Engineer: What is the starting design, and how does it sit on its target?

Analyst: It is a nanobody against a bacterial polymerase beta nucleotidyltransferase domain-containing protein.

The structures and binding effects we discuss are all computed, not measured.

Engineer: The target sequence is: MDFGLKEFDLSYIIKKVSEFNEIEKAVIFGSRAKGNYKAGSDIDIAIMGDKVNFDVMSKLHSLLEDRGPLPYLFDIIDYTHLNHDELKAHIDRVGKVIYEKTVSNEKE

The starting nanobody is: QVQLVESGGGLVQAGGSLRLSCAASGRTLSSSPVAWFRQAPGKEREFVAAVLRNGKTNYADSVKGRFTISRDNAKNTVFLQMNSLKPEDTAVYYCAAGVSSSYPNEEYRYQYWGQGTQVTVSS

In silico complex, binder last:
């Protein structure tokens, strides 16, 4: 899965998402998930988690767009608290999981 | 959690002016895109104006030149100055905040919404 992104760029996104305990899962959607993106297309990310809030979203956005080394614009959606049925359906239909927090699999 | 509270609505004669306020609590809006949407009875909610993270503004064609959106970071408040009001401006006006500035006219970009304030413009 490359979404029109360099391997290092995708790995950076996943790493920053994983730094937030509040985020249980993250999904790329929109044109980059469908494969019909253009050179200037945003990276659309839906994040999931009961504890996701405005502060989490603002900090993640800043890490990816403002403070990070990547040349992309980012759109971040709080899927868990989203009140928009058509957008949820779009994300469910075309979204590709890039990160899922593994709690039970790491118990030894 | 952020809370948004709109104020400044009311009844005004056509040609008049109103200033709406959107005050935020719980978190600062200083780097967040903020928009106003409005919904008239029986119609779908529509975009009015936005102030983006970089300070740039965007307006619906129907209000351009009459409405001005502005941000006061010290008060954690966004304003909508509405001049030359028309009966078709009658609606409930909603303030909304998001994190991304892309596609600022689209409702789904704004995750947090106020309860709305009524604006009624009489002819």
């Amino acid at each position: 899965m490359d979404f029109g992104l360099k391997e290092f760029d995708l790995s950076y996104i996943i790493k920053k998402v994983s730094e937030f305990n509040e985020i249980e899962k993250a999904v790329i959607f929109g044109s980059r998930a469908k494969g019909n993106y253009k050179a200037g297309s945003d990276i659309d990310i839906a994040i999931m988690g009961d504890k996701v809030n405005f502060d989490v979203m603002s900090k993640l956005h800043s890490l990816l767009e403002d403070r990070g080394p990547l040349p992309y614009l980012f759109d971040i959606i709080d899927y868990t608290h989203l009140n928009h049925d058509e957008l949820k359906a779009h994300i469910d239909r075309v979204g590709k999981v890039i990160y899922e927090k593994t709690v039970s699999n790491e118990k030894e | 959690q952020v809370q948004l509270v709109e104020s400044g609505g009311g009844l005004v004669q056509a040609g008049g002016s109103l200033r709406l306020s959107c005050a935020a609590s719980g978190r600062t809006l200083s780097s967040s895109p903020v928009a106003w949407f409005r919904q008239a009875p029986g119609k779908e909610r529509e975009f009015v104006a936005a102030v983006l993270r970089n300070g740039k503004t965007n307006y619906a064609d129907s209000v351009k030149g009459r409405f001005t959106i502005s941000r006061d970071n010290a008060k954690n408040t966004v304003f909508l100055q509405m001049n030359s009001l028309k009966p078709e401006d009658t609606a409930v006006y909603y303030c909304a905040a998001g994190v991304s500035s892309s596609y600022p006219n689209e409702e789904y970009r704004y995750q947090y919404w106020g309860q709305g304030t009524q604006v009624t413009v009489s002819s």

Numbering each chain sequentially, without an antibody scheme, which residues meet?

Analyst: The binder's V2, R27, L29, V99 and Y112 gather around F54 on a target helix. In CDR3, S100, S102 and R109 engage the target's acidic D42, D44 and D75, while Y108 rests against its H84 and L87. Binder R27 and R53 form salt bridges with target D55 and D66, respectively. This is our first reference, the best design so far, on which each mutant is built.

Engineer: In CDR2, R53 lies against target H61 besides pairing with D66. What does R53L do?

Analyst: It is predicted to be deleterious, and no reliable binding pose emerges. Leucine can form neither a salt bridge nor a side-chain hydrogen bond, which may matter on this polar patch.

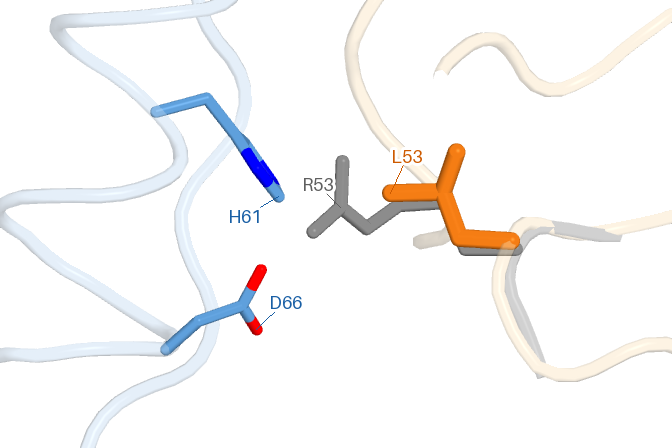
R53L beside target H61 and D66, with the old side chain gray, the new one orange and target residues blue. Each close-up shows one of several predicted models, with close polar atoms joined by dashes; some don't hold up in repeat predictions, and the text doesn't count them.

Engineer: What about R53Y, together with Y103D in CDR3, where the tyrosine only grazes target D42 and D75?

Analyst: The pair is predicted to be neutral, so the reference stays. Y53 leans on target H61 and hydrogen-bonds to it, while D103 finds no steady partner. The new bond may compensate for the missing salt bridge.

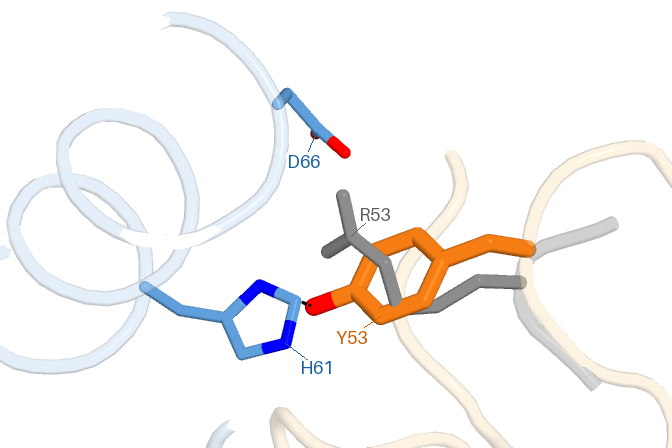
R53Y near target H61 and D66.

Engineer: V99 in CDR3 touches target F54, M57 and S58. How does V99F fare?

Analyst: The modelled interface improves greatly, and this mutant becomes the reference. F99 keeps those contacts, reaches target H61 and forms a backbone-to-backbone hydrogen bond with target I76. The ring probably covers the helix more fully and settles the loop against the neighbouring strand, outweighing losses such as binder L29's contact with F54.

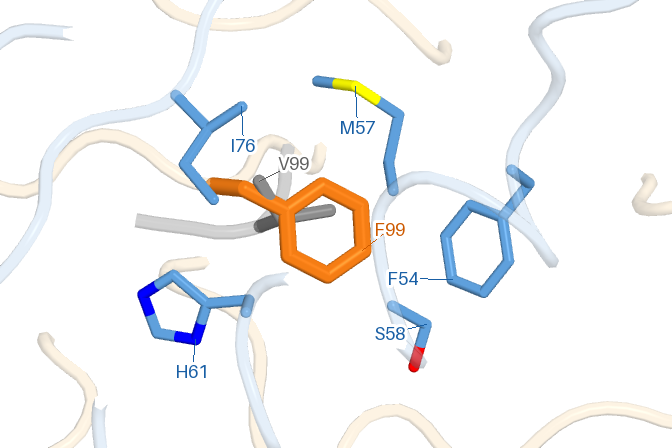
V99F among target F54, M57, S58, H61 and I76.

Engineer: Next door, S100 sits against target D75. What happens with S100R?

Analyst: Predicted affinity is lower. R100 forms salt bridges with target D44 and D75, but binder R27 loses contact with target F54. Perhaps a long side chain here shifts the fit enough to outweigh the matching charges.

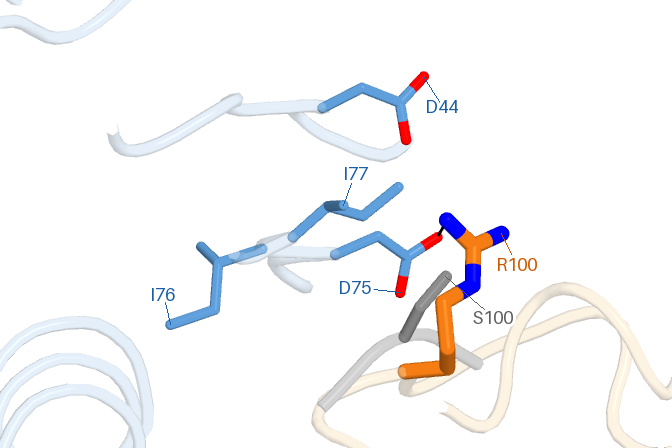
S100R beside target D44, D75, I76 and I77.

Engineer: Binder F99 spans the helix, and Y112 contacts target F54 and hydrogen-bonds to its backbone. What of F99Q with Y112N?

Analyst: This mutant is expected to be a far weaker binder, and its placement is uncertain. Small or flexible amides probably cover F54 poorly compared with rings, though the two effects cannot be separated.

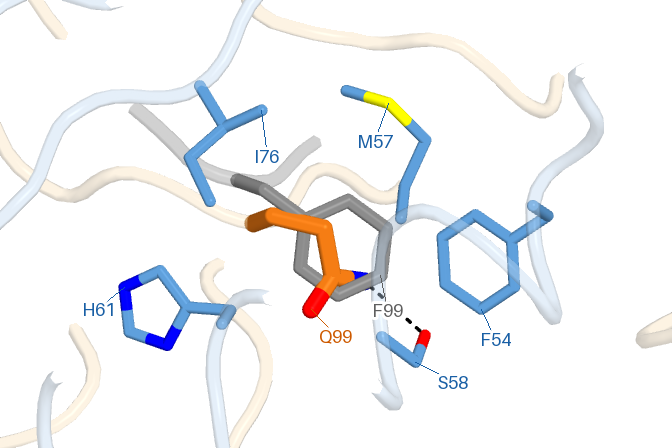
F99Q among target F54, M57, S58, H61 and I76.

Engineer: And F99L alone, against the same helix?

Analyst: The modelled interface deteriorates sharply, leaving no dependable pose. Hydrophobicity alone seems insufficient; branched leucine may be unable to match the reach and flat face of phenylalanine.

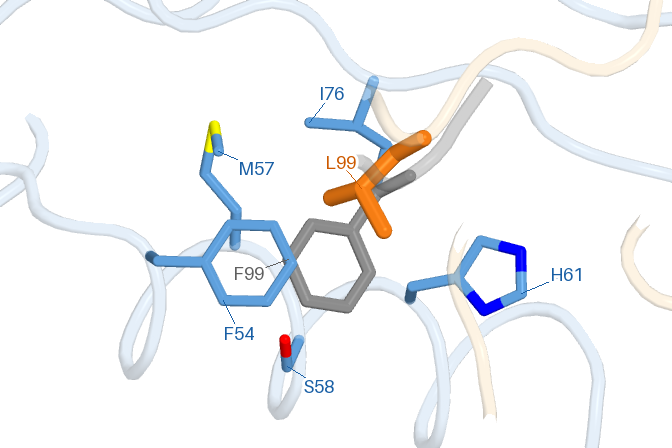
F99L among target F54, M57, S58, H61 and I76.

Engineer: In CDR3, Y108 touches target H84 and L87, while Q111 contacts target D78 and hydrogen-bonds to its backbone. What do Y108F and Q111Y do?

Analyst: Together they are predicted to be strongly deleterious. The complex is too uncertain to read contacts from. A bulky ring at 111 may disrupt the backbone bond, but the lost hydroxyl at 108 could also contribute.

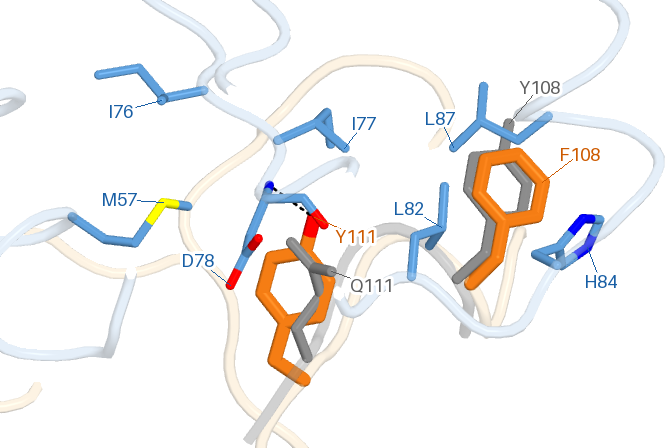
Q111Y and Y108F with target residues including D78, H84 and L87.

Engineer: Take F99Y at the helix with R109D, where the arginine pairs with target D44.

Analyst: Predicted affinity is much lower, with no trustworthy arrangement of the chains. Aspartate would plausibly be repelled by the acidic patch, and the added hydroxyl at 99 may fit poorly. Either could be responsible.

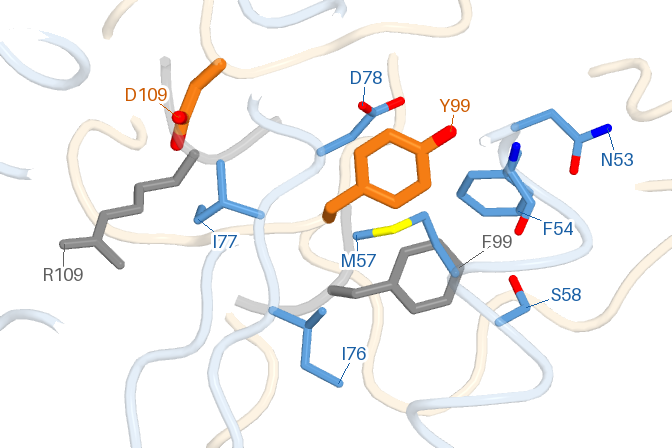
F99Y and R109D with target residues including F54, M57, I76 and D78.

Engineer: S31 in CDR1 just brushes target S58 and H61. What if S31T accompanies Y108E, at the contact with target H84 and L87?

Analyst: The pair is predicted to be beneficial, and both changes enter the reference. T31 hydrogen-bonds to S58, E108 still meets H84 and L87, and binder R53 gains a hydrogen bond to H61. The added bonds may explain the gain, though neither change is isolated. Position 108 apparently needs no ring.

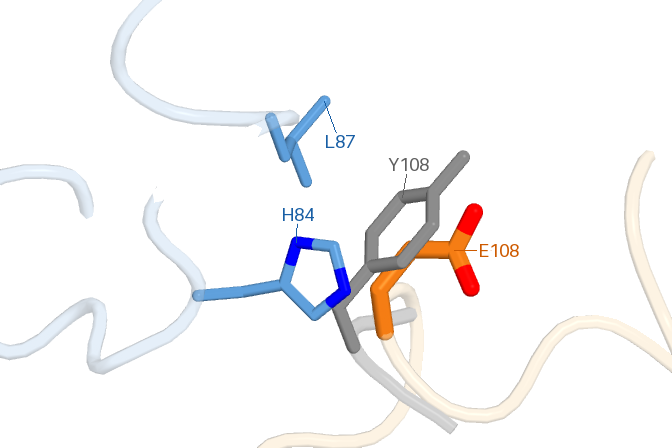
Y108E beside target H84 and L87.

Engineer: In this reference, binder Y112 rests on target F54. How does Y112L do?

Analyst: It is expected to be a much weaker binder. L112 still touches F54, as binder A97 now does, but binder S101, S102 and Y103 lose contacts with target E65, D42 and D75, respectively. That suggests a disturbance spreading along CDR3.

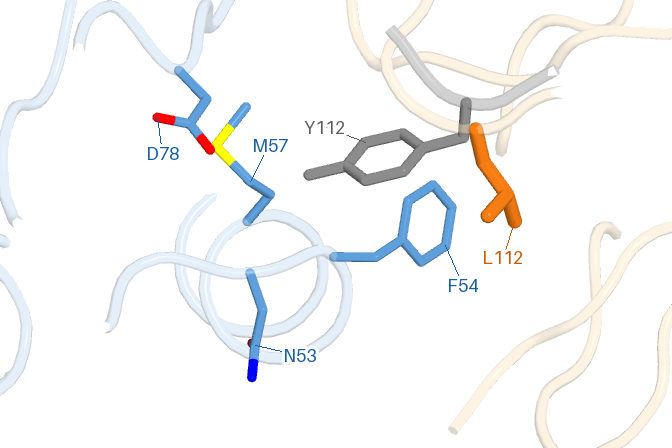
Y112L near target N53, F54, M57 and D78.

Engineer: T28 in CDR1 hardly reaches target F54, and binder Q111 holds the backbone of target D78. What about T28Y with Q111K?

Analyst: The modelled interface deteriorates severely, and the nanobody has no well-defined position. Both mutants replacing Q111 fare badly, hinting that its amide matters, but each carries another change.

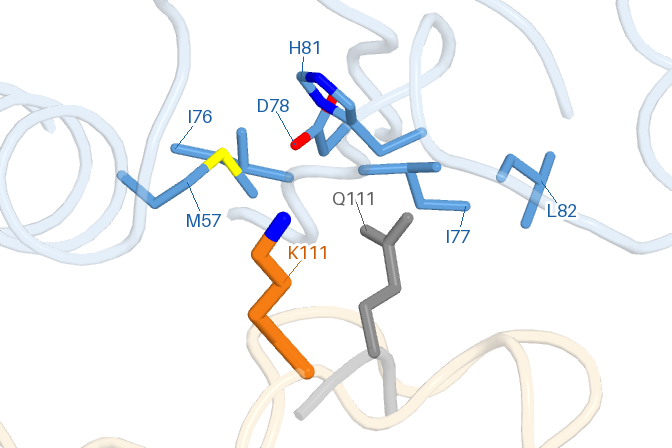
Q111K near target residues including I77, D78, H81 and L82.

Engineer: Back at the tyrosine on target F54, what does Y112K give?

Analyst: Predicted affinity is far lower. K112 and binder A97 touch F54, yet binder S101 and S102 again lose contacts with target E65 and D42, and R53 no longer lies against target H61. As with leucine, the cost seems to arise elsewhere in the interface.

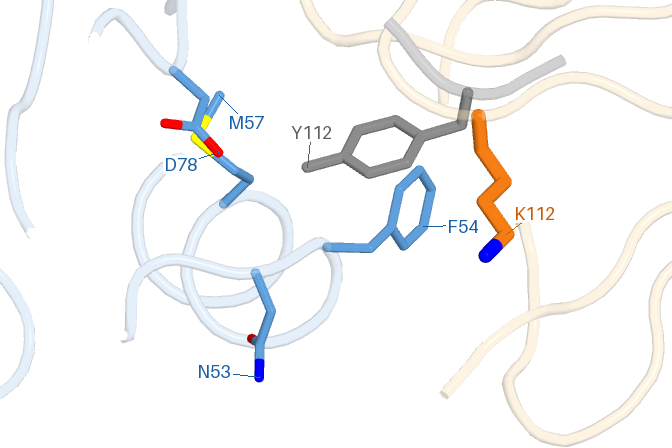
Y112K near target N53, F54, M57 and D78.

Engineer: Binder Y103 now lies against target D42 and D75. What is the effect of Y103N?

Analyst: It is predicted to be neutral and is not kept. N103 hydrogen-bonds to D75, binder R109 gains a salt bridge there, and binder S101 pairs its backbone with that of target F74. These polar gains may simply balance the lost ring contacts.

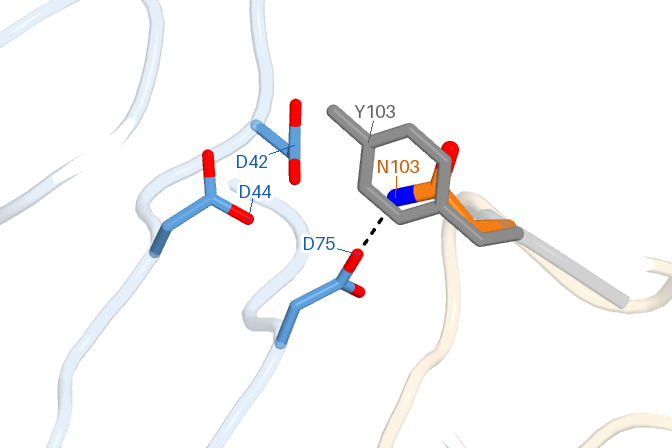
Y103N beside target D42, D44 and D75.

Engineer: Suppose Y103N comes with Y112V, replacing the ring on target F54 as well.

Analyst: Predicted affinity is about unchanged, so the reference stands. N103 and S101 make the same new bonds, binder V112 and A97 touch F54, and R53 loses its hydrogen bond to target H61. A ring at 112 is therefore not always required. Valine's shape may suit the site, or N103 may steady the loop; the contacts do not settle which.

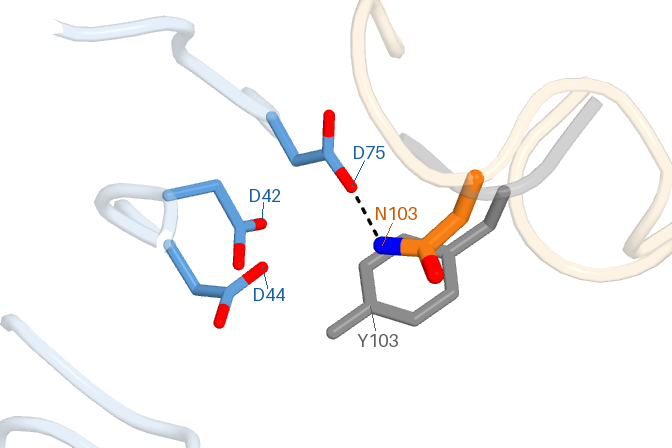
Y103N, from the mutant also carrying Y112V, beside target D42, D44 and D75.

Engineer: With T31 and E108 present, binder F99 still spans the helix and bonds to target I76. How does F99L fare here?

Analyst: It is again predicted to be highly deleterious, with no credible pose. The preference for phenylalanine holds in both backgrounds.

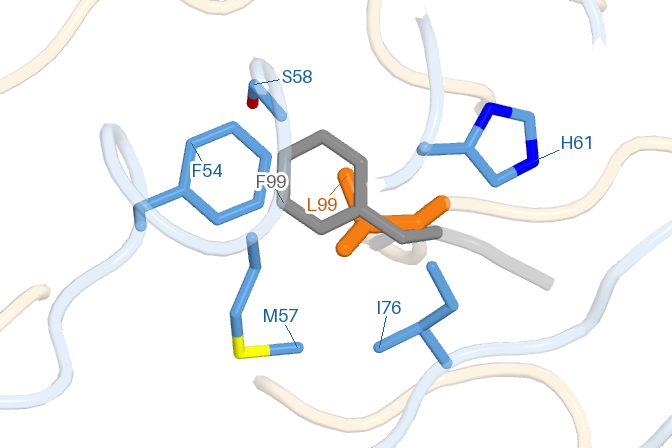
F99L with target F54, M57, S58, H61 and I76.

Engineer: Binder S100 touches and hydrogen-bonds to target D75, and Y103 contacts both D75 and D42. What about S100T with Y103N?

Analyst: This mutant is expected to be a stronger binder and becomes the reference. T100 and N103 both hydrogen-bond to D75, and binder R109 forms a salt bridge with it. Binder S101 holds the backbone of target F74 through both its backbone and side chain. Since Y103N alone is neutral, S100T appears to make the difference, at least alongside N103. Threonine's branch may restrain the loop while preserving the hydroxyl.

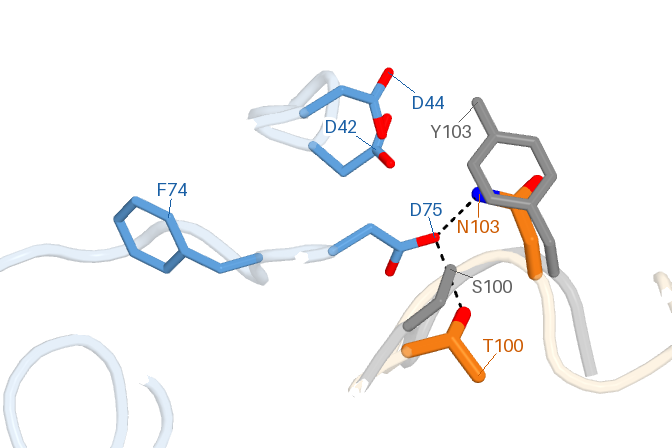
Y103N and S100T beside target D42, D44, F74 and D75.

Engineer: Which design is best overall?

Analyst: The one carrying S31T, V99F, S100T, Y103N and Y108E. Its predicted affinity is far higher than the starting design's, and its interface is modelled with confidence.

Its sequence is: QVQLVESGGGLVQAGGSLRLSCAASGRTLSTSPVAWFRQAPGKEREFVAAVLRNGKTNYADSVKGRFTISRDNAKNTVFLQMNSLKPEDTAVYYCAAGFTSSNPNEEERYQYWGQGTQVTVSS

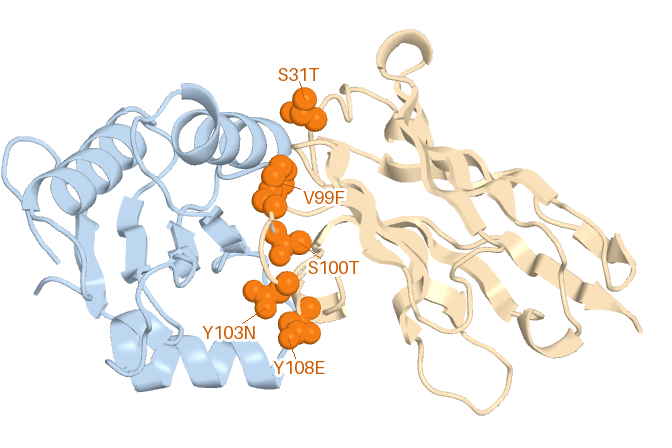
The final complex, with the target pale blue, the binder pale orange and side chains that differ from the start as orange spheres.

Engineer: So what does this target want from a binder?

Analyst: The predictions favor phenylalanine at binder position 99, covering the helix from target F54 to H61, with binder V2 and Y112 also against F54. At the acidic patch, they favor compact hydrogen-bonding residues, T100, S101, S102 and N103, backed by R109's positive charge. They also support a hydrogen-bonding side chain at 53, such as arginine, and probably glutamine at 111 for the backbone of target D78. Threonine at 31 and glutamate at 108 are favored as a pair.

They disfavor leucine at 53 or 99, arginine at 100, and leucine or lysine at 112, although valine there is tolerated alongside N103. Polar replacements at 99, aspartate at 109 and replacements of Q111 look risky, but that evidence comes only from paired changes.